The target, an ankyrin repeat domain-containing protein from the Terrabacteria group (possibly one domain of it): MVTAAFWQACHGGQQRTAEYLLDKGADVDWIGYGSQTALDIARRSNADELVEWLRDRGARSSDEVQGN

The starting design, a 79-residue minibinder: SFEEEREAAKAKMEAASKVTIAVFAAAKKKGLSKKEQLKLFEKKLDAYVKKLKSEKKKAILRKNRKWLVELFKELLANN

In silico complex, binder last:
């Protein structure tokens, strides 16, 4: 559930908490509620800094993960 | 809604962060066992919720208490 917590931290805009959880082995591309990854959530929130950090870590949209 | 879910996520992760930090600090200072840290987490989480002024945040955290405790257990195992 570290992965689900990572997704929640990104959803809530808590980048430092997200960093900690990713370091603890969260799956950056886990598809959460509404078929959204953390990157999808950050983009919807217009969280530009979080989006940039996620992309630097190789994060993908749900479309990318699912091959769409 | 997206904004309602984001607010719930924010409340949960704020609580998790603040209480986890407090427990790990106490554990380092006092040499607490993992069992003692888990008991302290539950106590501090309940106290955190009780002191909140927002009934909406209280409801979110009470609904998600088990999830928050299970998250702490996993963080504790990896600490």
């Amino acid at each position: 559930m570290v992965t689900a917590a990572f997704w929640q931290a990104c959803h809530g805009g808590q980048q430092r908490t997200a960093e900690y959880l990713l370091d603890k082995g969260a799956d950056v591309d886990w598809i959460g509620y509404g078929s959204q990854t953390a990157l999808d959530i950050a983009r919807r929130s217009n969280a530009d800094e979080l989006v940039e950090w996620l992309r630097d870590r190789g994060a993908r949209s749900s479309d990318e993960v699912q091959g769409n | 809604s997206f904004e309602e879910e984001r607010e719930a996520a924010k409340a949960k992760m704020e609580a998790a962060s603040k209480v986890t930090i407090a427990v790990f600090a106490a554990a380092k200072k006092k040499g607490l066992s993992k069992k003692e840290q888990l008991k302290l987490f539950e106590k501090k989480l309940d106290a955190y919720v009780k002191k909140l002024k927002s009934e909406k945040k209280k409801a979110i955290l009470r609904k998600n208490r088990k999830w928050l405790v299970e998250l702490f257990k996993e963080l504790l195992a990896n600490n």

The site was mostly helical. The binder's first helix lay across target Ala5, Gln8, Ala9 and His11, with one end reaching Ile41 and Arg44, while its third helix covered target Met1, Val2 and Ala5. All structures and binding changes described here were computational predictions, not experimental observations. Each round altered the parent, the best design up to that point.

Round 1 tested p.Ala9Gly, at a binder alanine that rested against target Gln8 and His11. The predicted effect was strongly negative, and no reliable pose emerged. Glycine removes a packing methyl group and loosens helices, either of which could have mattered.

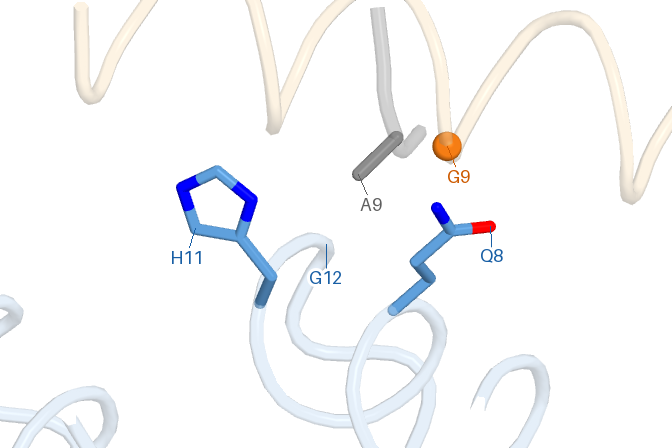
The replacement p.Ala9Gly near target Gln8, His11 and Gly12, with the old side chain gray, the new one orange and target residues blue. Here and below, any dashes link polar atoms that lie close in one sampled model; the text follows the consensus of the predictions, so the two can differ.

Round 2 combined p.Met13Ile and p.Leu75Ile. The methionine lay on target Ala5, Gln8 and Ala9, while the leucine grazed target Val2, Tyr20 and Leu21. The pair was computed to be unfavorable, and its placement was uncertain. Isoleucine branches close to the backbone, which may have suited one or both helical positions poorly.

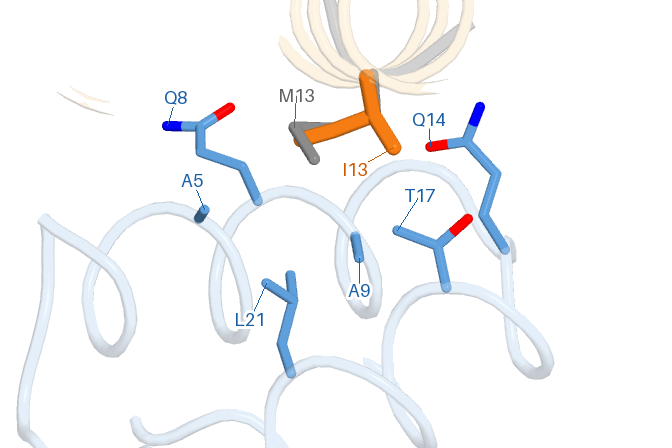
The replacement p.Met13Ile near target Ala5, Gln8 and Ala9.

In round 3, p.Lys12Phe replaced a lysine hydrogen-bonded to target Gln8. It was predicted to weaken binding greatly, and the complex could not be modelled with confidence. Phenylalanine has no side-chain donor, so losing that bond was a plausible cause.

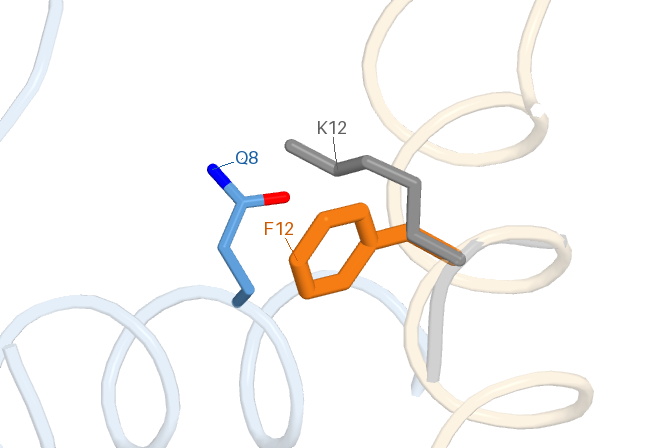
The replacement p.Lys12Phe, laid onto the parent's pose, near target Gln8.

Round 4 introduced p.Glu5Ile and p.Ala9Pro, where the glutamate touched target Tyr33 and the alanine met target Gln8 and His11. This variant was far inferior by the score and lacked a dependable pose. Proline probably disrupted the first helix, although the isoleucine may have contributed.

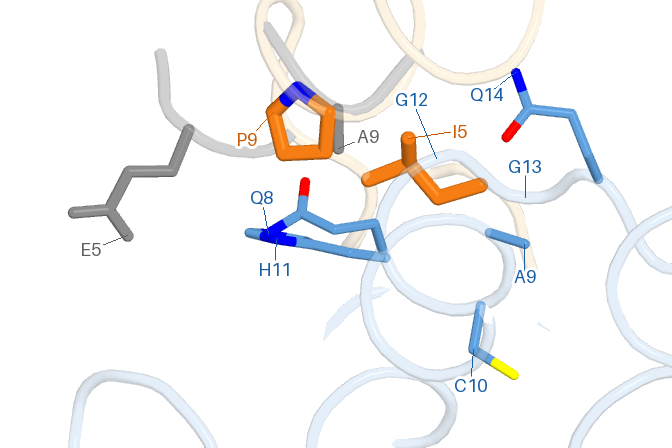
The replacements p.Ala9Pro and p.Glu5Ile, laid onto the parent's pose, with target Gln8, His11 and Gly12.

Round 5 paired p.Phe24Gln with p.Leu75Met. Both original residues only skimmed the target, the phenylalanine at Tyr20 and the leucine at Val2, Tyr20 and Leu21. The pair was predicted to be highly damaging, with no credible docking. Such light contacts did not explain the loss; the binder's own fold may have suffered.

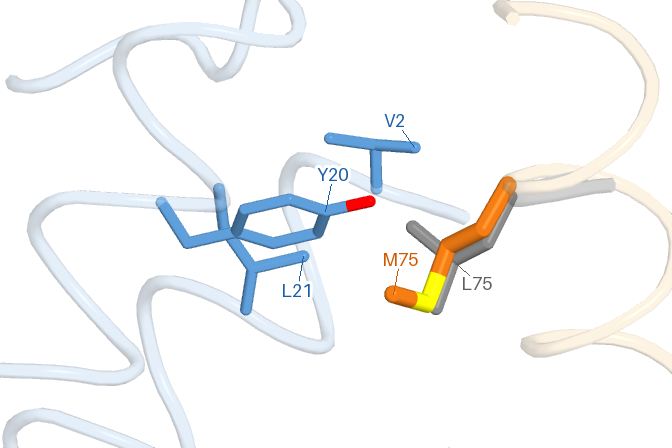
The replacement p.Leu75Met near target Val2, Tyr20 and Leu21.

Round 6 made p.Arg6Thr and p.Lys10Leu. The arginine packed against and hydrogen-bonded to target His11, and the lysine's backbone bonded to target Gln14. The combination was computed to be very unfavorable and left the binding mode unresolved. Threonine may have been too short to cover His11, but its effect was not isolated.

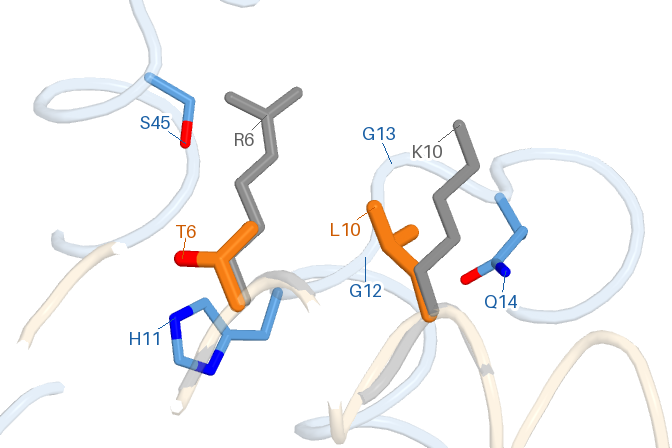
The replacements p.Arg6Thr and p.Lys10Leu, laid onto the parent's pose, near target His11 and Gln14.

In round 7, p.Arg6Val altered the same partner of target His11, and p.Trp67Tyr changed a ring lying over target Met1, Ala5 and Gln8. Binding was predicted to weaken sharply, and no trustworthy complex resulted. Both side chains shrank, perhaps thinning the packing from both helices.

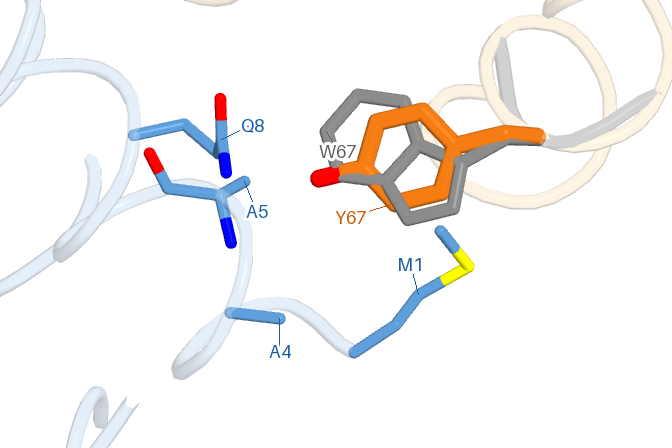
The replacement p.Trp67Tyr, laid onto the parent's pose, near target Met1, Ala5 and Gln8.

Round 8 tested p.Trp67Lys alone, again at the ring covering target Met1, Ala5 and Gln8. The predicted effect was heavily negative, with the pose in doubt. This largely nonpolar patch appeared to need a broad ring rather than a flexible, charged chain.

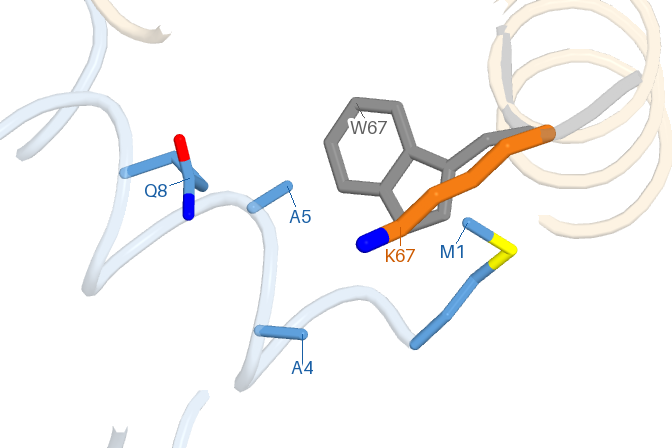
The replacement p.Trp67Lys, laid onto the parent's pose, near target Met1, Ala5 and Gln8.

Round 9 brought p.Phe24Tyr and p.Leu75Lys to the residues that brushed target Tyr20 and, for the leucine, Val2 and Leu21 too. By the score the variant was far inferior, and it had no convincing placement. Added polarity may have been costly in these hydrophobic surroundings.

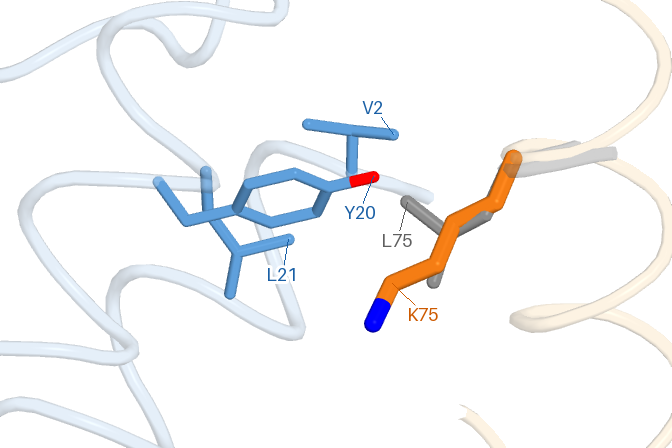
The replacement p.Leu75Lys, laid onto the parent's pose, near target Val2, Tyr20 and Leu21.

In round 10, p.Glu70His changed a glutamate leaning on target Met1. The replacement was computed to be unfavorable. Histidine still packed against Met1, so the contacts did not account for the decline.

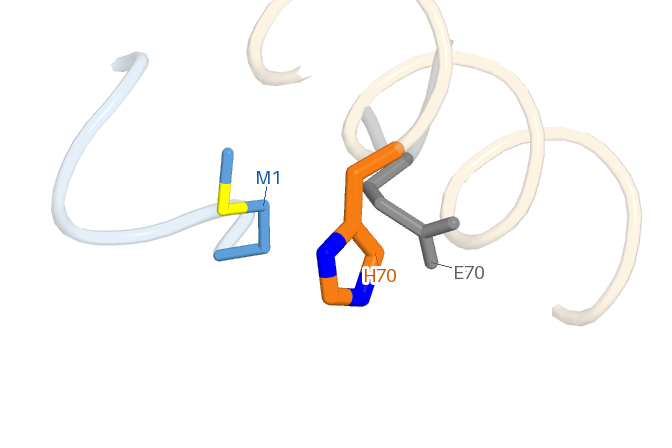
The replacement p.Glu70His near target Met1.

Round 11 joined p.Met13Ile, over target Ala5, Gln8 and Ala9, with p.Leu71Trp, at a leucine seated on target Met1 and Ala5. Together they were predicted to be severely damaging, and no reliable pose was found. Tryptophan may have crowded the interface, adding to any cost of the isoleucine.

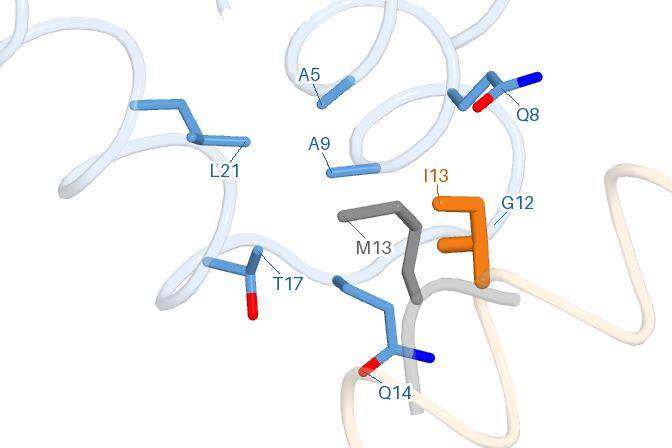
The replacement p.Met13Ile near target Ala5, Gln8, Ala9 and Thr17.

Round 12 tried p.Phe2Trp and p.Glu70Asn. The phenylalanine nestled among target His11, Ile41 and Arg44, and the glutamate touched target Met1. The predicted effect was markedly negative, with an uncertain binding geometry. The larger ring may have fitted badly, or the shorter, neutral asparagine may have been responsible.

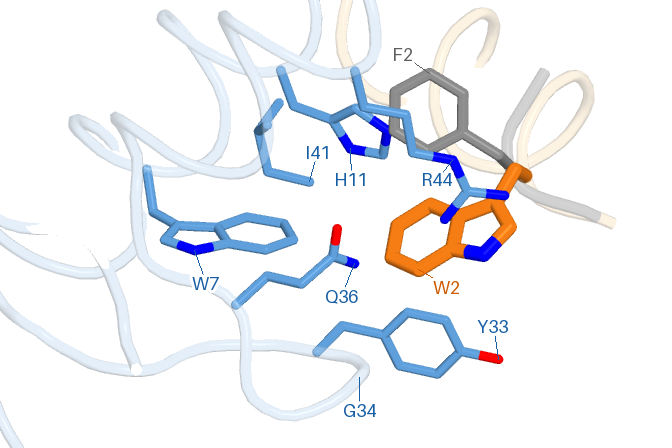
The replacement p.Phe2Trp near target His11, Ile41 and Arg44.

Round 13 combined p.Lys12Arg, at the hydrogen bond to target Gln8, with p.Leu75Phe, at the fringe of target Val2, Tyr20 and Leu21. The pair was computed to be highly unfavorable and could not be placed confidently. Arginine can still donate hydrogen bonds, so its different geometry or the phenylalanine's bulk were possible causes.

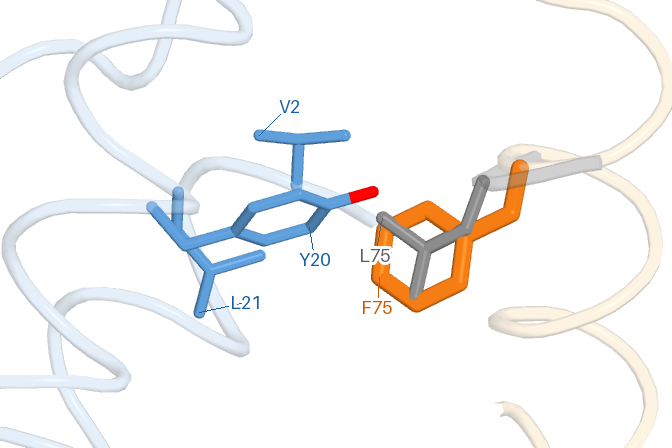
The replacement p.Leu75Phe near target Val2, Tyr20 and Leu21.

In round 14, p.Glu74Ile replaced a glutamate that hydrogen-bonded to the backbone of target Met1 and packed against Met1 and Val2. It was predicted to weaken binding substantially, leaving no dependable pose. Even beside hydrophobic residues, a polar group able to engage the exposed backbone seemed valuable.

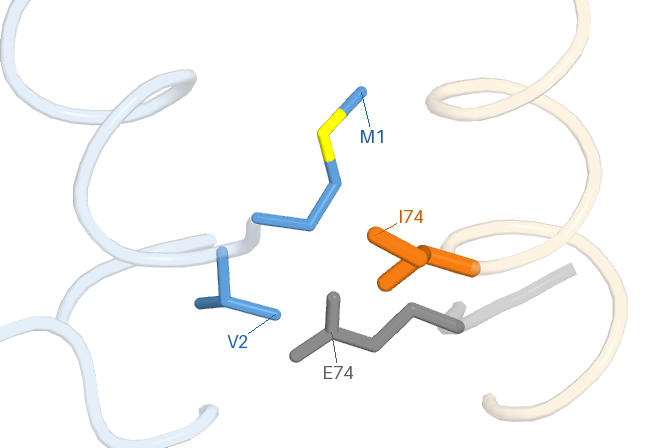
The replacement p.Glu74Ile near target Met1 and Val2.

Round 15 made p.Phe2Ala and p.Glu70Trp, changing the ring against target His11, Ile41 and Arg44 and the glutamate on target Met1. The result was much inferior by the score, and its docking was unresolved. Alanine probably left the ring's space empty, though the new tryptophan could also have interfered.

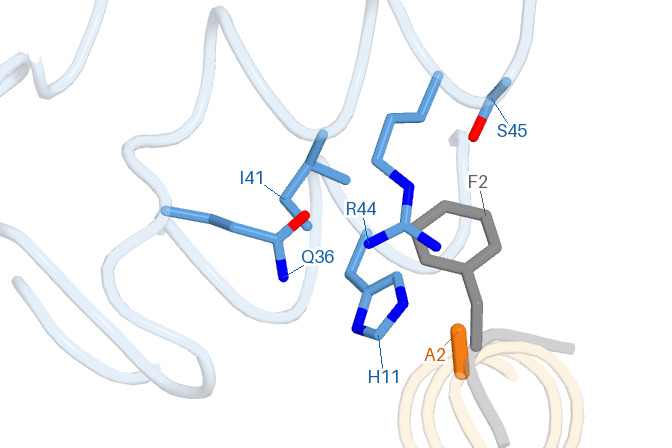
The replacement p.Phe2Ala, laid onto the parent's pose, near target His11, Ile41 and Arg44.

Round 16 tested p.Glu14Gln, at a binder glutamate in only glancing contact with target Gln14. It was predicted to strengthen binding greatly, and this variant replaced the starting design as the parent. The new glutamine packed against target Gln14, as did binder Met13. Binder Lys10 lost its backbone bond to that residue but settled against target Gly12. A neutral amide costs less to shield from water than a carboxylate, which may have allowed a closer fit to this loop.

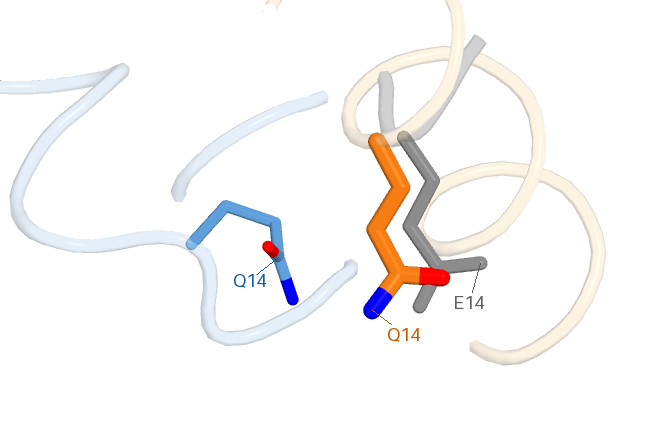
The binder replacement p.Glu14Gln near target Gln14.

Round 17 added p.Met13Ala and p.Ser17Leu. The methionine covered target Ala5, Gln8, Ala9 and Gln14, while the serine scarcely reached target Thr17. The pair was predicted to be advantageous and was carried into the new parent. Binder Ala13 packed on target Ala9, Gln14 and Thr17, with a backbone hydrogen bond to Thr17, and binder Leu17 spread across target Arg16, Thr17 and Tyr20. The binder's Gln14 now hydrogen-bonded to the target's Gln14. Binder Lys10 gained packing on target Gln14 and binder Leu71 on target Val2, while binder Trp67 lost touch with target Gln8. Alanine may have let the helix approach while leucine supplied nonpolar surface, but neither was tested alone.

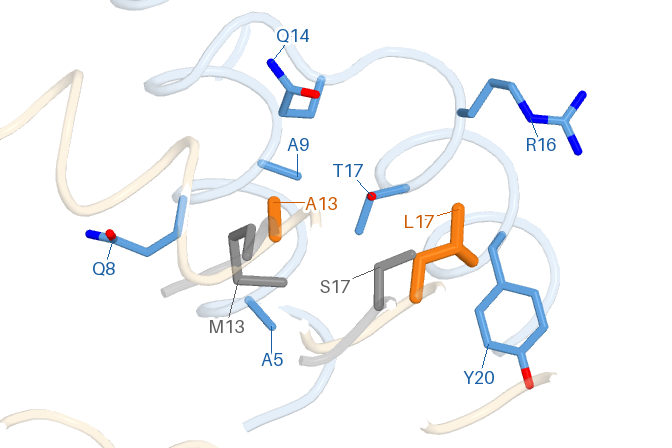
The replacements p.Met13Ala and p.Ser17Leu near target Ala9, Gln14, Arg16, Thr17 and Tyr20.

Round 18 introduced p.Leu17Ile and p.Leu75Val. In this parent, Leu17 lay on target Arg16, Thr17 and Tyr20, and Leu75 on target Tyr20, Leu21 and Lys24. The change was computed to be strongly unfavorable and was not kept. Ile17 lost target Thr17, and Val75 retained only target Tyr20, although binder Asn79 gained a hydrogen bond to target Lys24. Branching nearer the backbone, together with valine's shorter reach, probably reduced coverage of this target helix.

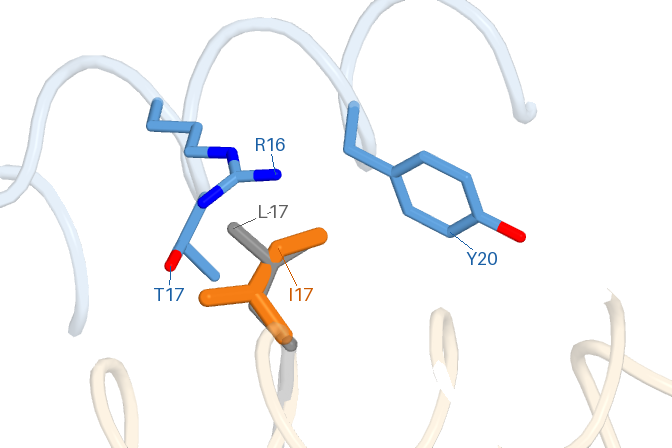
The replacement p.Leu17Ile near target Arg16, Thr17 and Tyr20.

The best design came from round 17 and carried p.Met13Ala, p.Glu14Gln and p.Ser17Leu. It was far superior to the start by the score, with a confidently predicted interface.

Its sequence: SFEEEREAAKAKAQAALKVTIAVFAAAKKKGLSKKEQLKLFEKKLDAYVKKLKSEKKKAILRKNRKWLVELFKELLANN

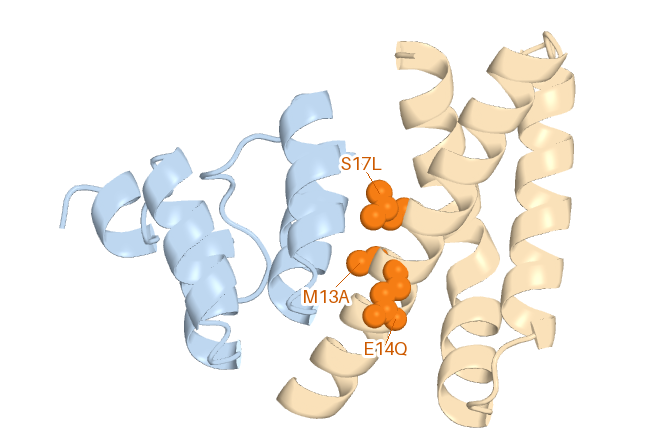
The whole final complex, with the target pale blue, the binder pale orange and side chains that differ from the start as orange spheres.

For this target, the predictions favored a binder with neutral Gln14 facing the target's Gln14, and small Ala13 combined with Leu17 along target Ala9, Thr17 and Tyr20. Single replacements supported keeping binder Ala9 against target Gln8 and His11, Lys12 as a donor to target Gln8, the broad Trp67 ring over target Met1 and Ala5, and Glu70 and Glu74 beside target Met1. Evidence from paired replacements, which was less direct, favored binder Phe2 and Arg6 around target His11, Leu71 on target Met1, Val2 and Ala5, and Leu75 on target Tyr20, Leu21 and Lys24. The predictions argued against glycine or proline at binder position 9, charge on Trp67's patch, hydrophobic substitutes for the hydrogen-bonding Lys12 and Glu74, and, more tentatively, isoleucine or valine at binder positions 13, 17 and 75.